Our target is a bacterial GIY-YIG domain-containing protein.

Target sequence: MDLLLNDILYLSKEEINNSKIEFNMQAGSGGQPFLDRWLKHSERDKANGTCKDCSYWGWYGKQRNFYPGQWVFSFARMPEDEWLLISAAQIIDTPANDWADVQVLDRFIPLFGRLIIKCKKGNTFSRYVFNLSKYLDQAIVREVLPCVYSGEKFEGYDRVHLPYHRLSDIFNGRILPTYYEALKKITGVYCLTDTHTGKLYIGSATGEEGVAQRWGNYLDSKHGGNKKLIALYEQKGAEYFEKYFTYTLLEYFGLSYDTVKIIEREQYWKRCFDTIKNGYNDN

Starting minibinder: MEKIEIEYISKDEVKLNTTEENPPVVLAVIESEIVRYWPAKYGLSEEEAREIATKLIKEYRKELEEKQ

A model of the two together, with the target as the first chain:
Amino acid sequence: MDLLLNDILYLSKEEINNSKIEFNMQAGSGGQPFLDRWLKHSERDKANGTCKDCSYWGWYGKQRNFYPGQWVFSFARMPEDEWLLISAAQIIDTPANDWADVQVLDRFIPLFGRLIIKCKKGNTFSRYVFNLSKYLDQAIVREVLPCVYSGEKFEGYDRVHLPYHRLSDIFNGRILPTYYEALKKITGVYCLTDTHTGKLYIGSATGEEGVAQRWGNYLDSKHGGNKKLIALYEQKGAEYFEKYFTYTLLEYFGLSYDTVKIIEREQYWKRCFDTIKNGYNDN
Amino acid sequence: MEKIEIEYISKDEVKLNTTEENPPVVLAVIESEIVRYWPAKYGLSEEEAREIATKLIKEYRKELEEKQ
Repeated sequence: MDLLLNDILYLSKEEINNSKIEFNMQAGSGGQPFLDRWLKHSERDKANGTCKDCSYWGWYGKQRNFYPGQWVFSFARMPEDEWLLISAAQIIDTPANDWADVQVLDRFIPLFGRLIIKCKKGNTFSRYVFNLSKYLDQAIVREVLPCVYSGEKFEGYDRVHLPYHRLSDIFNGRILPTYYEALKKITGVYCLTDTHTGKLYIGSATGEEGVAQRWGNYLDSKHGGNKKLIALYEQKGAEYFEKYFTYTLLEYFGLSYDTVKIIEREQYWKRCFDTIKNGYNDN
Repeated sequence: MEKIEIEYISKDEVKLNTTEENPPVVLAVIESEIVRYWPAKYGLSEEEAREIATKLIKEYRKELEEKQ
């Protein structure tokens, strides 16, 4: 059973009849996606729905399909047929040669940058603003993010390099779940970097719970049970790891890949980086 | 600070205790908390978590209508 957009917005029939939905794709032909413009705004403006230049409303007076008193729910296009709510506002005035005056609807501020729907706009490329009622029965809530969308995405296993706070966000569900789910599907060899000293720790993750389980242990204990990292933890405390450590995937394999071969790769990287002598590996 | 607490008792019994007066906020928290975290926390499938969230959302909306 799918949740529909109004299962979250909780609009009355009268409010629905007074509302428009705006589908924001890109600035002009071949221009920058509006989502990319939105991402460049301050965290305050993104959270408060006050990012100017991220929507069609207001700049193209003759093409407005909204009037004073109406509500406009503005979405920015994401990949596929997904859309991020970036603002919701009441139209106050629509001057002929200036952008519309609007008042953000406080009721929906907590959803800005967090509500993602799946919805087919259709093939009307010259229209961007429609009656909300046209889409409510098909707009499925894909997710409500725990925090404002940061643009963080899983870019492939060969690009996994995370500071402590990002790793924590992934494991605590503060980012799209696809990153965490990707780490659950693989075994591999990884590198912990102390960015304060440049010292490295090389480890491996084997077995059915893979990299995600292993890196979860580092979030819990900070040291993962390693002798030299335990000593560092006793000397510097948890805040040292939180401030300075990064987590990098060096190689990855399927969950059923031969554990002996993974360990051989771990030893290879220990030799490459000399981490027993000059890093945090204890033999 | 407003409270939104969701208690898992069983697949068939979930309780919401909230002082939050803005319905979209409560509805969003129900969806995001249950769907994101409860599969790992309580050993549920993603489908089971979505069904639980949907039922609780509908119950909360019904309570709001009755307060009118």

Every structure and binding effect here is a model's prediction, and none is an experimental finding.

We begin with the starting binder as our reference and make p.Arg61Tyr. In the binder's second helix, Arg61 hydrogen-bonds to the backbone of target Asn6 and lies against Asp7 and Tyr10. The variant ranks far lower for predicted binding, with no reliable docked structure. A rigid, neutral ring probably cannot replace a flexible, positive side chain beside an aspartate.

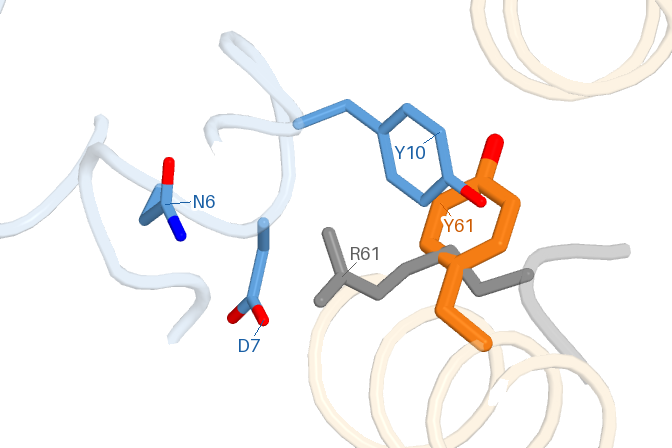
Here is p.Arg61Tyr overlaid on the earlier pose near Asn6, Asp7 and Tyr10, with the old side chain gray, the new one orange and target residues blue. In every panel, a dashed line is a polar contact in that particular model; only those that persist from model to model count as bonds in the text.

Next is p.Lys58Arg, in the same helix, where the lysine just grazes target Met1. Predicted binding is on par with the reference. The arginine settles against Met1 and forms a salt bridge with target Asp7, so a new charge pair need not bring a gain. We keep the lysine.

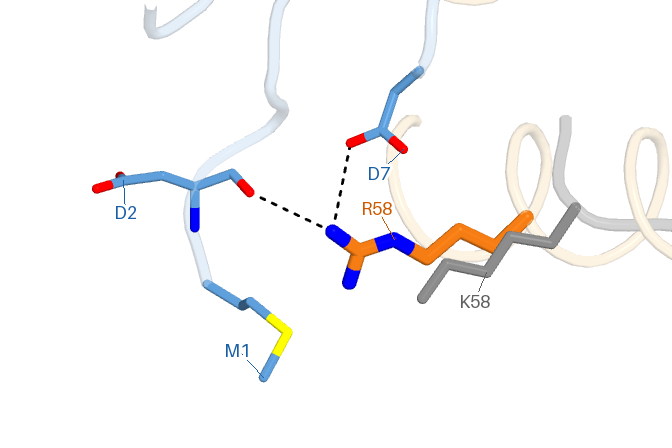
This is p.Lys58Arg with target Met1, Asp2 and Asp7.

Further along, binder Leu64 rests against target Tyr10, and we make p.Leu64Ala. This is expected to lower affinity. Alanine hardly reaches the ring, and binder Arg61 loses its hydrogen bond to target Asn6. The likely cost is the lost hydrophobic cover over Tyr10.

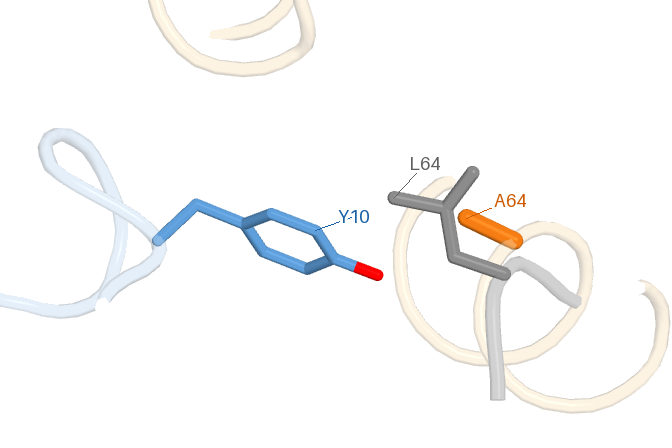
Here p.Leu64Ala appears beside target Tyr10.

Now we combine p.Pro24Tyr and p.Leu64Ile. Pro24, early in the binder's first helix, contacts target Arg107 and Phe108, while Leu64 meets target Tyr10. Against the reference, the variant ranks lower for predicted binding, and its placement is uncertain. Tyrosine may be too bulky, or isoleucine the wrong shape; we cannot separate the two.

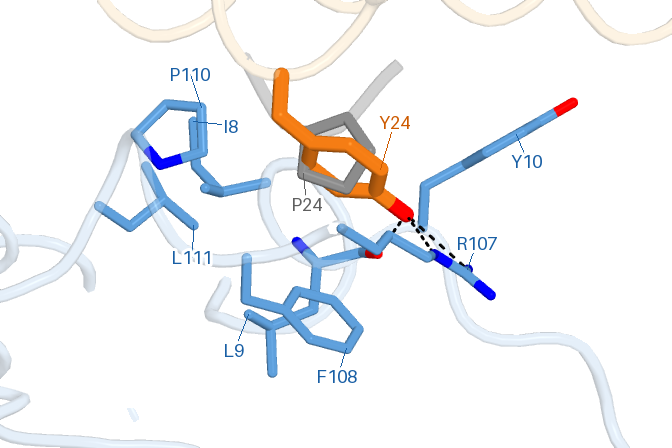
We see p.Pro24Tyr among target residues including Arg107, Phe108 and Leu111.

Take p.Ser32Glu with p.Arg50Gly. Ser32, in the first helix, sits against target Val144, and Arg50, in the second, brushes target Arg142. Predicted binding is far worse than the reference's, and no dependable complex emerges. Glutamate may press a charge against a nonpolar surface, and glycine may loosen the helix. Either could be responsible.

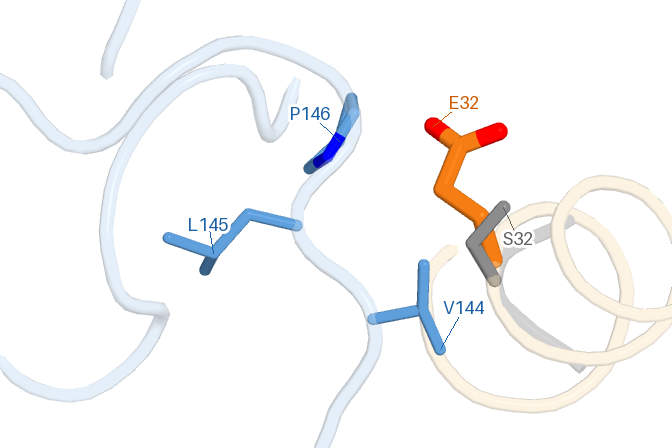
This overlay on the earlier pose shows p.Ser32Glu near target Val144, Leu145 and Pro146.

With p.Tyr37Arg, we change a first-helix residue that only skims target Pro146, Asn172 and Gly173. The mutation is expected to lower affinity, and the model cannot place the binder with confidence. Such light contacts explain little, though the ring may also support the binder's own fold.

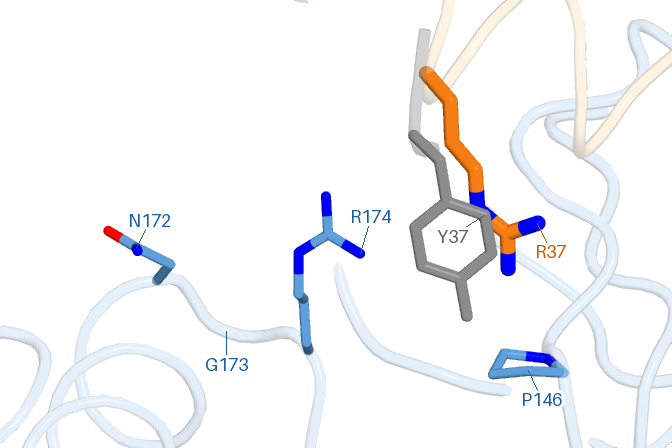
Here is p.Tyr37Arg with target Pro146, Asn172, Gly173 and Arg174.

Also in the first helix, we try p.Ala28Ile. The alanine lightly touches target Ile8, Leu111 and Val144. This variant ranks far below the reference in predicted binding and has no trustworthy pose. Those hydrophobic neighbors would suit isoleucine chemically, so the trouble is probably space: a branched side chain could wedge the surfaces apart.

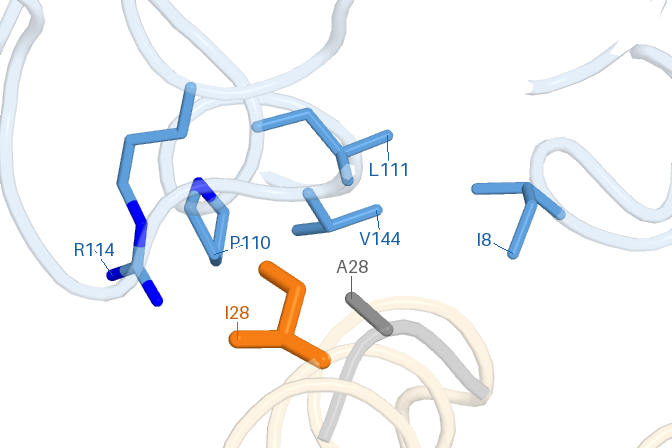
This view shows p.Ala28Ile among target residues including Ile8, Leu111 and Val144.

Near the end of the second helix comes p.Glu65Asp, where the glutamate makes only glancing contact with target Tyr10. Predicted binding is better than the reference's. Position 65 now hydrogen-bonds to Tyr10 through both backbone and side chain, although binder Arg61 loses its bond to target Asn6. With the charge unchanged, the shorter reach seems to suit the tyrosine. This becomes our reference.

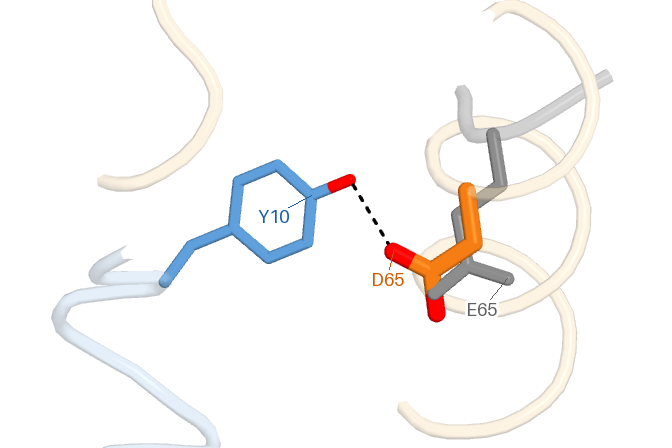
Here p.Glu65Asp is drawn with target Tyr10.

On that background we make p.Arg36Tyr, replacing a first-helix arginine that forms a salt bridge with target Glu143. This is expected to raise affinity substantially. The tyrosine lies against target Pro146 and Pro177, while the salt bridge goes, as does a hydrogen bond from binder Glu31 to the backbone of target Val144. Aromatic rings pair well with prolines, and that plausibly outweighs polar contacts for which water competes. We carry this forward too.

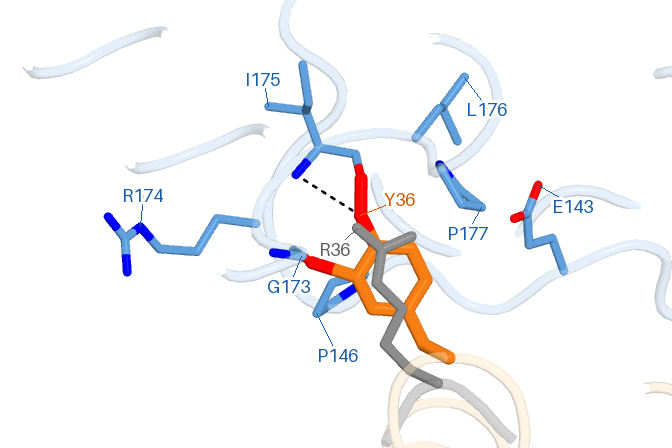
We see p.Arg36Tyr with target residues including Glu143, Pro146 and Pro177.

Consider p.Leu27Gln with p.Leu64Tyr. Binder Leu27, in the first helix, contacts target Ile8 and Tyr10, and Leu64 meets that same tyrosine. The variant ranks far lower than the reference for predicted binding, without a credible docking. Glutamine brings polarity to a greasy patch, and the added ring may crowd Tyr10, but neither effect is isolated.

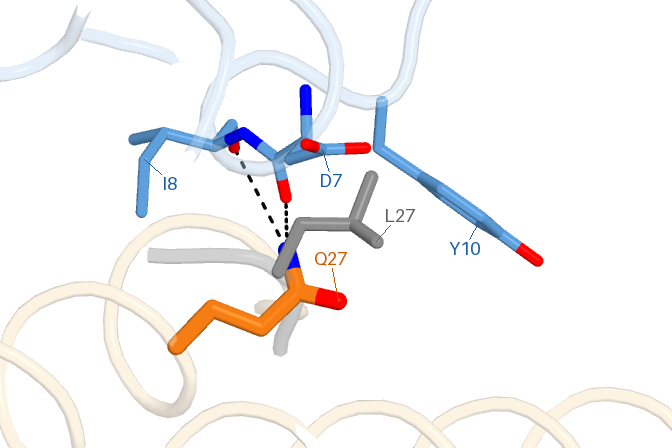
This is p.Leu27Gln beside target Asp7, Ile8 and Tyr10.

We move to the binder's second strand for p.Asn17Tyr, where the asparagine has no lasting contact with the target. Predicted binding is far worse than the reference's, and the pose is unresolved. The contacts do not explain this; the binder's own fold may be disturbed.

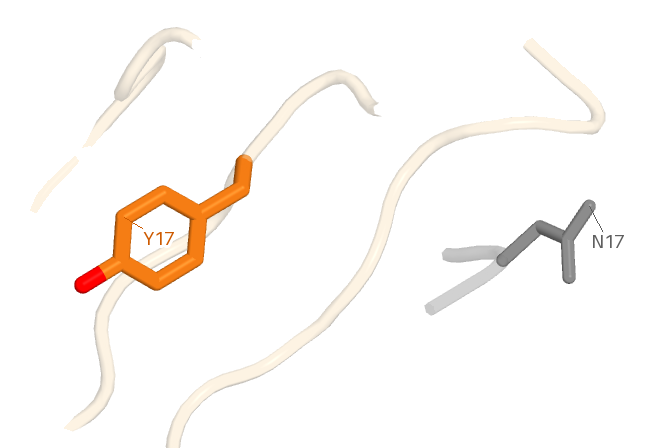
Here p.Asn17Tyr is overlaid on the earlier pose, with no target residue near enough to draw.

Back in the first helix, we pair p.Pro24Val with p.Val25Leu. Pro24 currently touches target Leu9, Arg107 and Phe108, and Val25 touches target Pro110. Together, the mutations are expected to raise affinity. Val24 now meets target Phe108 and Leu111, Leu25 stays on Pro110, and binder Tyr36 gains a hydrogen bond to target Glu143. These aliphatic side chains probably fit the hydrophobic patch more closely, though the credit belongs to the pair. Both enter the reference.

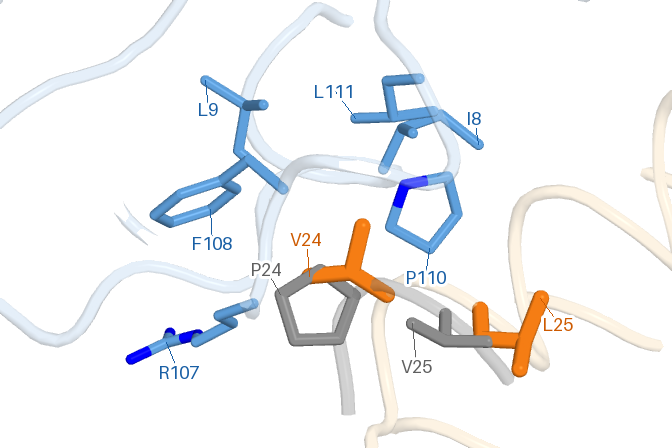
We see p.Pro24Val and p.Val25Leu with target residues including Phe108, Pro110 and Leu111.

Now comes p.Lys3Ile with p.Lys58Arg. In this reference, neither the binder's loop residue Lys3 nor its Lys58 holds a steady target contact. The variant ranks about level with the reference for predicted binding. Ile3 makes no stable contact either, and Arg58 reaches target Met1, apparently too peripheral a contact to matter. We adopt neither.

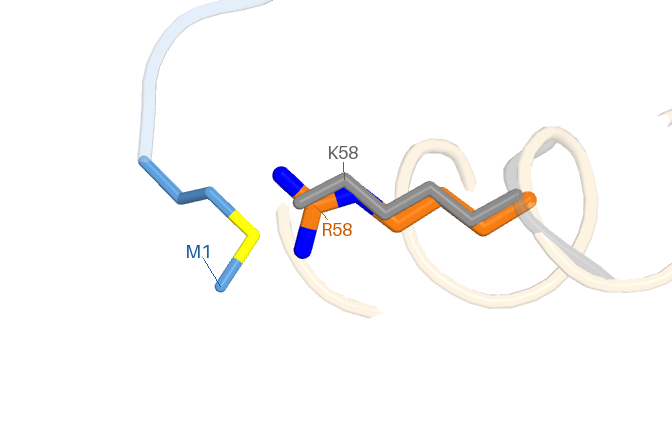
This view shows p.Lys58Arg next to target Met1.

In the second helix, we combine p.Arg50Gly and p.Ile57Lys. Arg50 grazes target Arg142, and Ile57 leans on target Leu3. Predicted binding is worse than the reference's. Gly50 has no steady partner, while Lys57 lies against target Leu3 and Ile8. A charge among hydrophobic residues could be costly, but so could glycine in a helix, and we have not tested either alone.

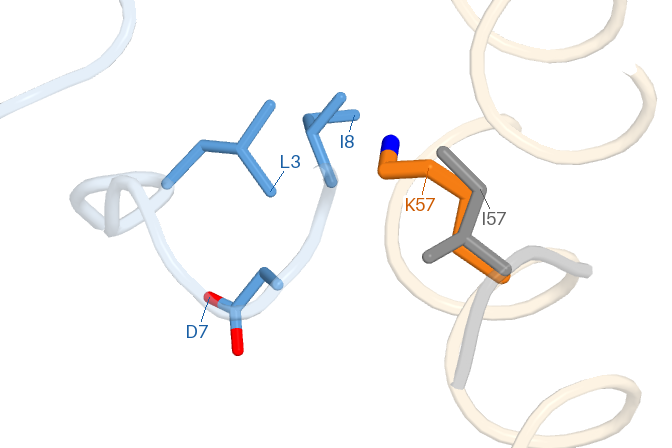
Here is p.Ile57Lys with target Leu3, Asp7 and Ile8.

Next we take p.Val29Thr and p.Glu31Trp, both in the first helix. Val29 has no regular target contact, and Glu31 rests on target Val144. The pair is expected to leave affinity about intact. Thr29 stays out of the interface, while Trp31 spreads over target Leu3, Glu143 and Val144. Binder Ser32 shifts from target Val144 to Pro146, binder Arg50 forms a salt bridge with target Glu143, and binder Lys58 reaches target Leu3. This looks like rearrangement without net gain, and the reference stands.

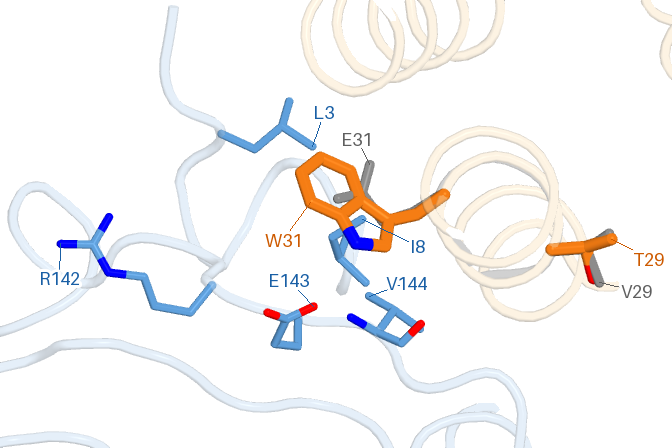
We see p.Glu31Trp and p.Val29Thr with target residues including Leu3, Glu143 and Val144.

We then pair p.Glu31Trp with p.Lys58Arg, again starting from a glutamate on target Val144 and a lysine without a steady partner. Against the reference, this ranks about equally for predicted binding. Trp31 covers the same residues, and the Ser32 shift and Arg50 salt bridge recur. Arg58 touches target Met1 and hydrogen-bonds to the backbone of Asp2, but the target's chain end may be too mobile to reward that. We keep the reference.

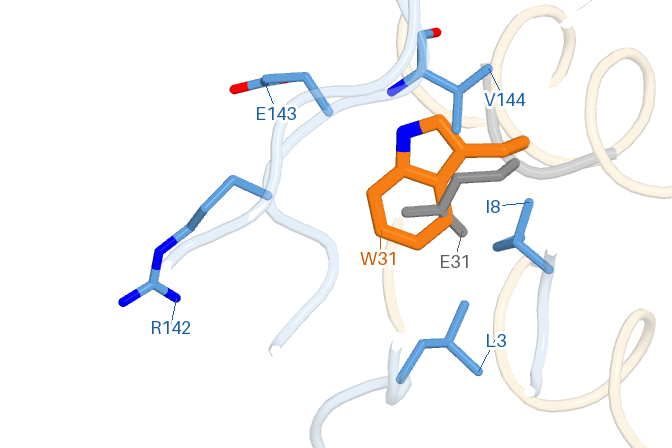
This is p.Glu31Trp near target Leu3, Ile8, Arg142, Glu143 and Val144.

Here is p.Glu31Trp alone, replacing the glutamate that lies against target Val144. Predicted binding is on par with the reference. The ring contacts target Leu3 and Val144, and the Ser32 shift and Arg50 salt bridge appear again, so we can trace both to the tryptophan. What it adds may be offset by removing an acid near target Arg142 or by displacing binder Ser32. Glutamate stays.

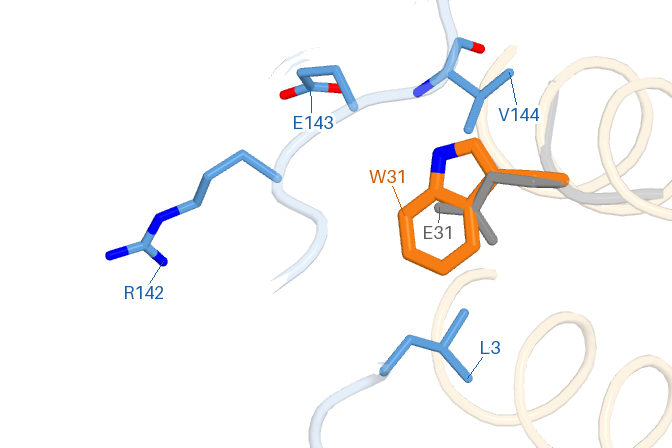
Here p.Glu31Trp is shown with the old binder laid onto the new pose, near target Leu3, Arg142, Glu143 and Val144.

Our best design therefore carries p.Pro24Val, p.Val25Leu, p.Arg36Tyr and p.Glu65Asp. It is predicted to bind far better than the starting design, with a confidently modelled interface.

Final sequence: MEKIEIEYISKDEVKLNTTEENPVLVLAVIESEIVYYWPAKYGLSEEEAREIATKLIKEYRKELDEKQ

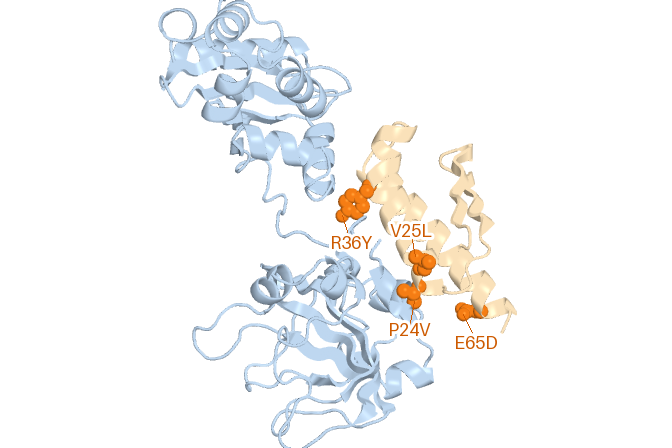
The whole final complex shows the target in pale blue, the binder in pale orange and the changed side chains as orange spheres.

So what does this target want? The predictions favor a closely fitted, largely hydrophobic face on two helices. On the binder's first helix, they favor an aromatic at 36, where tyrosine gives the largest single-mutation gain and ends up against target Leu145, Pro146 and Thr178, hydrogen-bonded to Glu143. They favor valine at 24 and leucine at 25, as a pair, against target Phe108, Pro110 and Leu111, and they retain Leu27 on target Ile8 and Tyr37 on target Pro146. Small residues appear to suit 28 and 32, where the final serine hydrogen-bonds to target Arg114.

On the second helix, the predictions favor surrounding target Tyr10 with Arg61, Leu64 and the short, hydrogen-bonding Asp65, while Thr54 and Ile57 cover target Leu3. Extra contacts from positions 31 and 58 bring no clear predicted benefit.

They argue against bulk at 28, tyrosine at 17 or 61, arginine at 37 and trimming Leu64 to alanine. More tentatively, since these come from paired mutations, they disfavor tyrosine at 24, glycine at 50, other replacements for Leu64, and putting glutamine at 27, glutamate at 32 or lysine at 57, where the binder faces the target's nonpolar surface.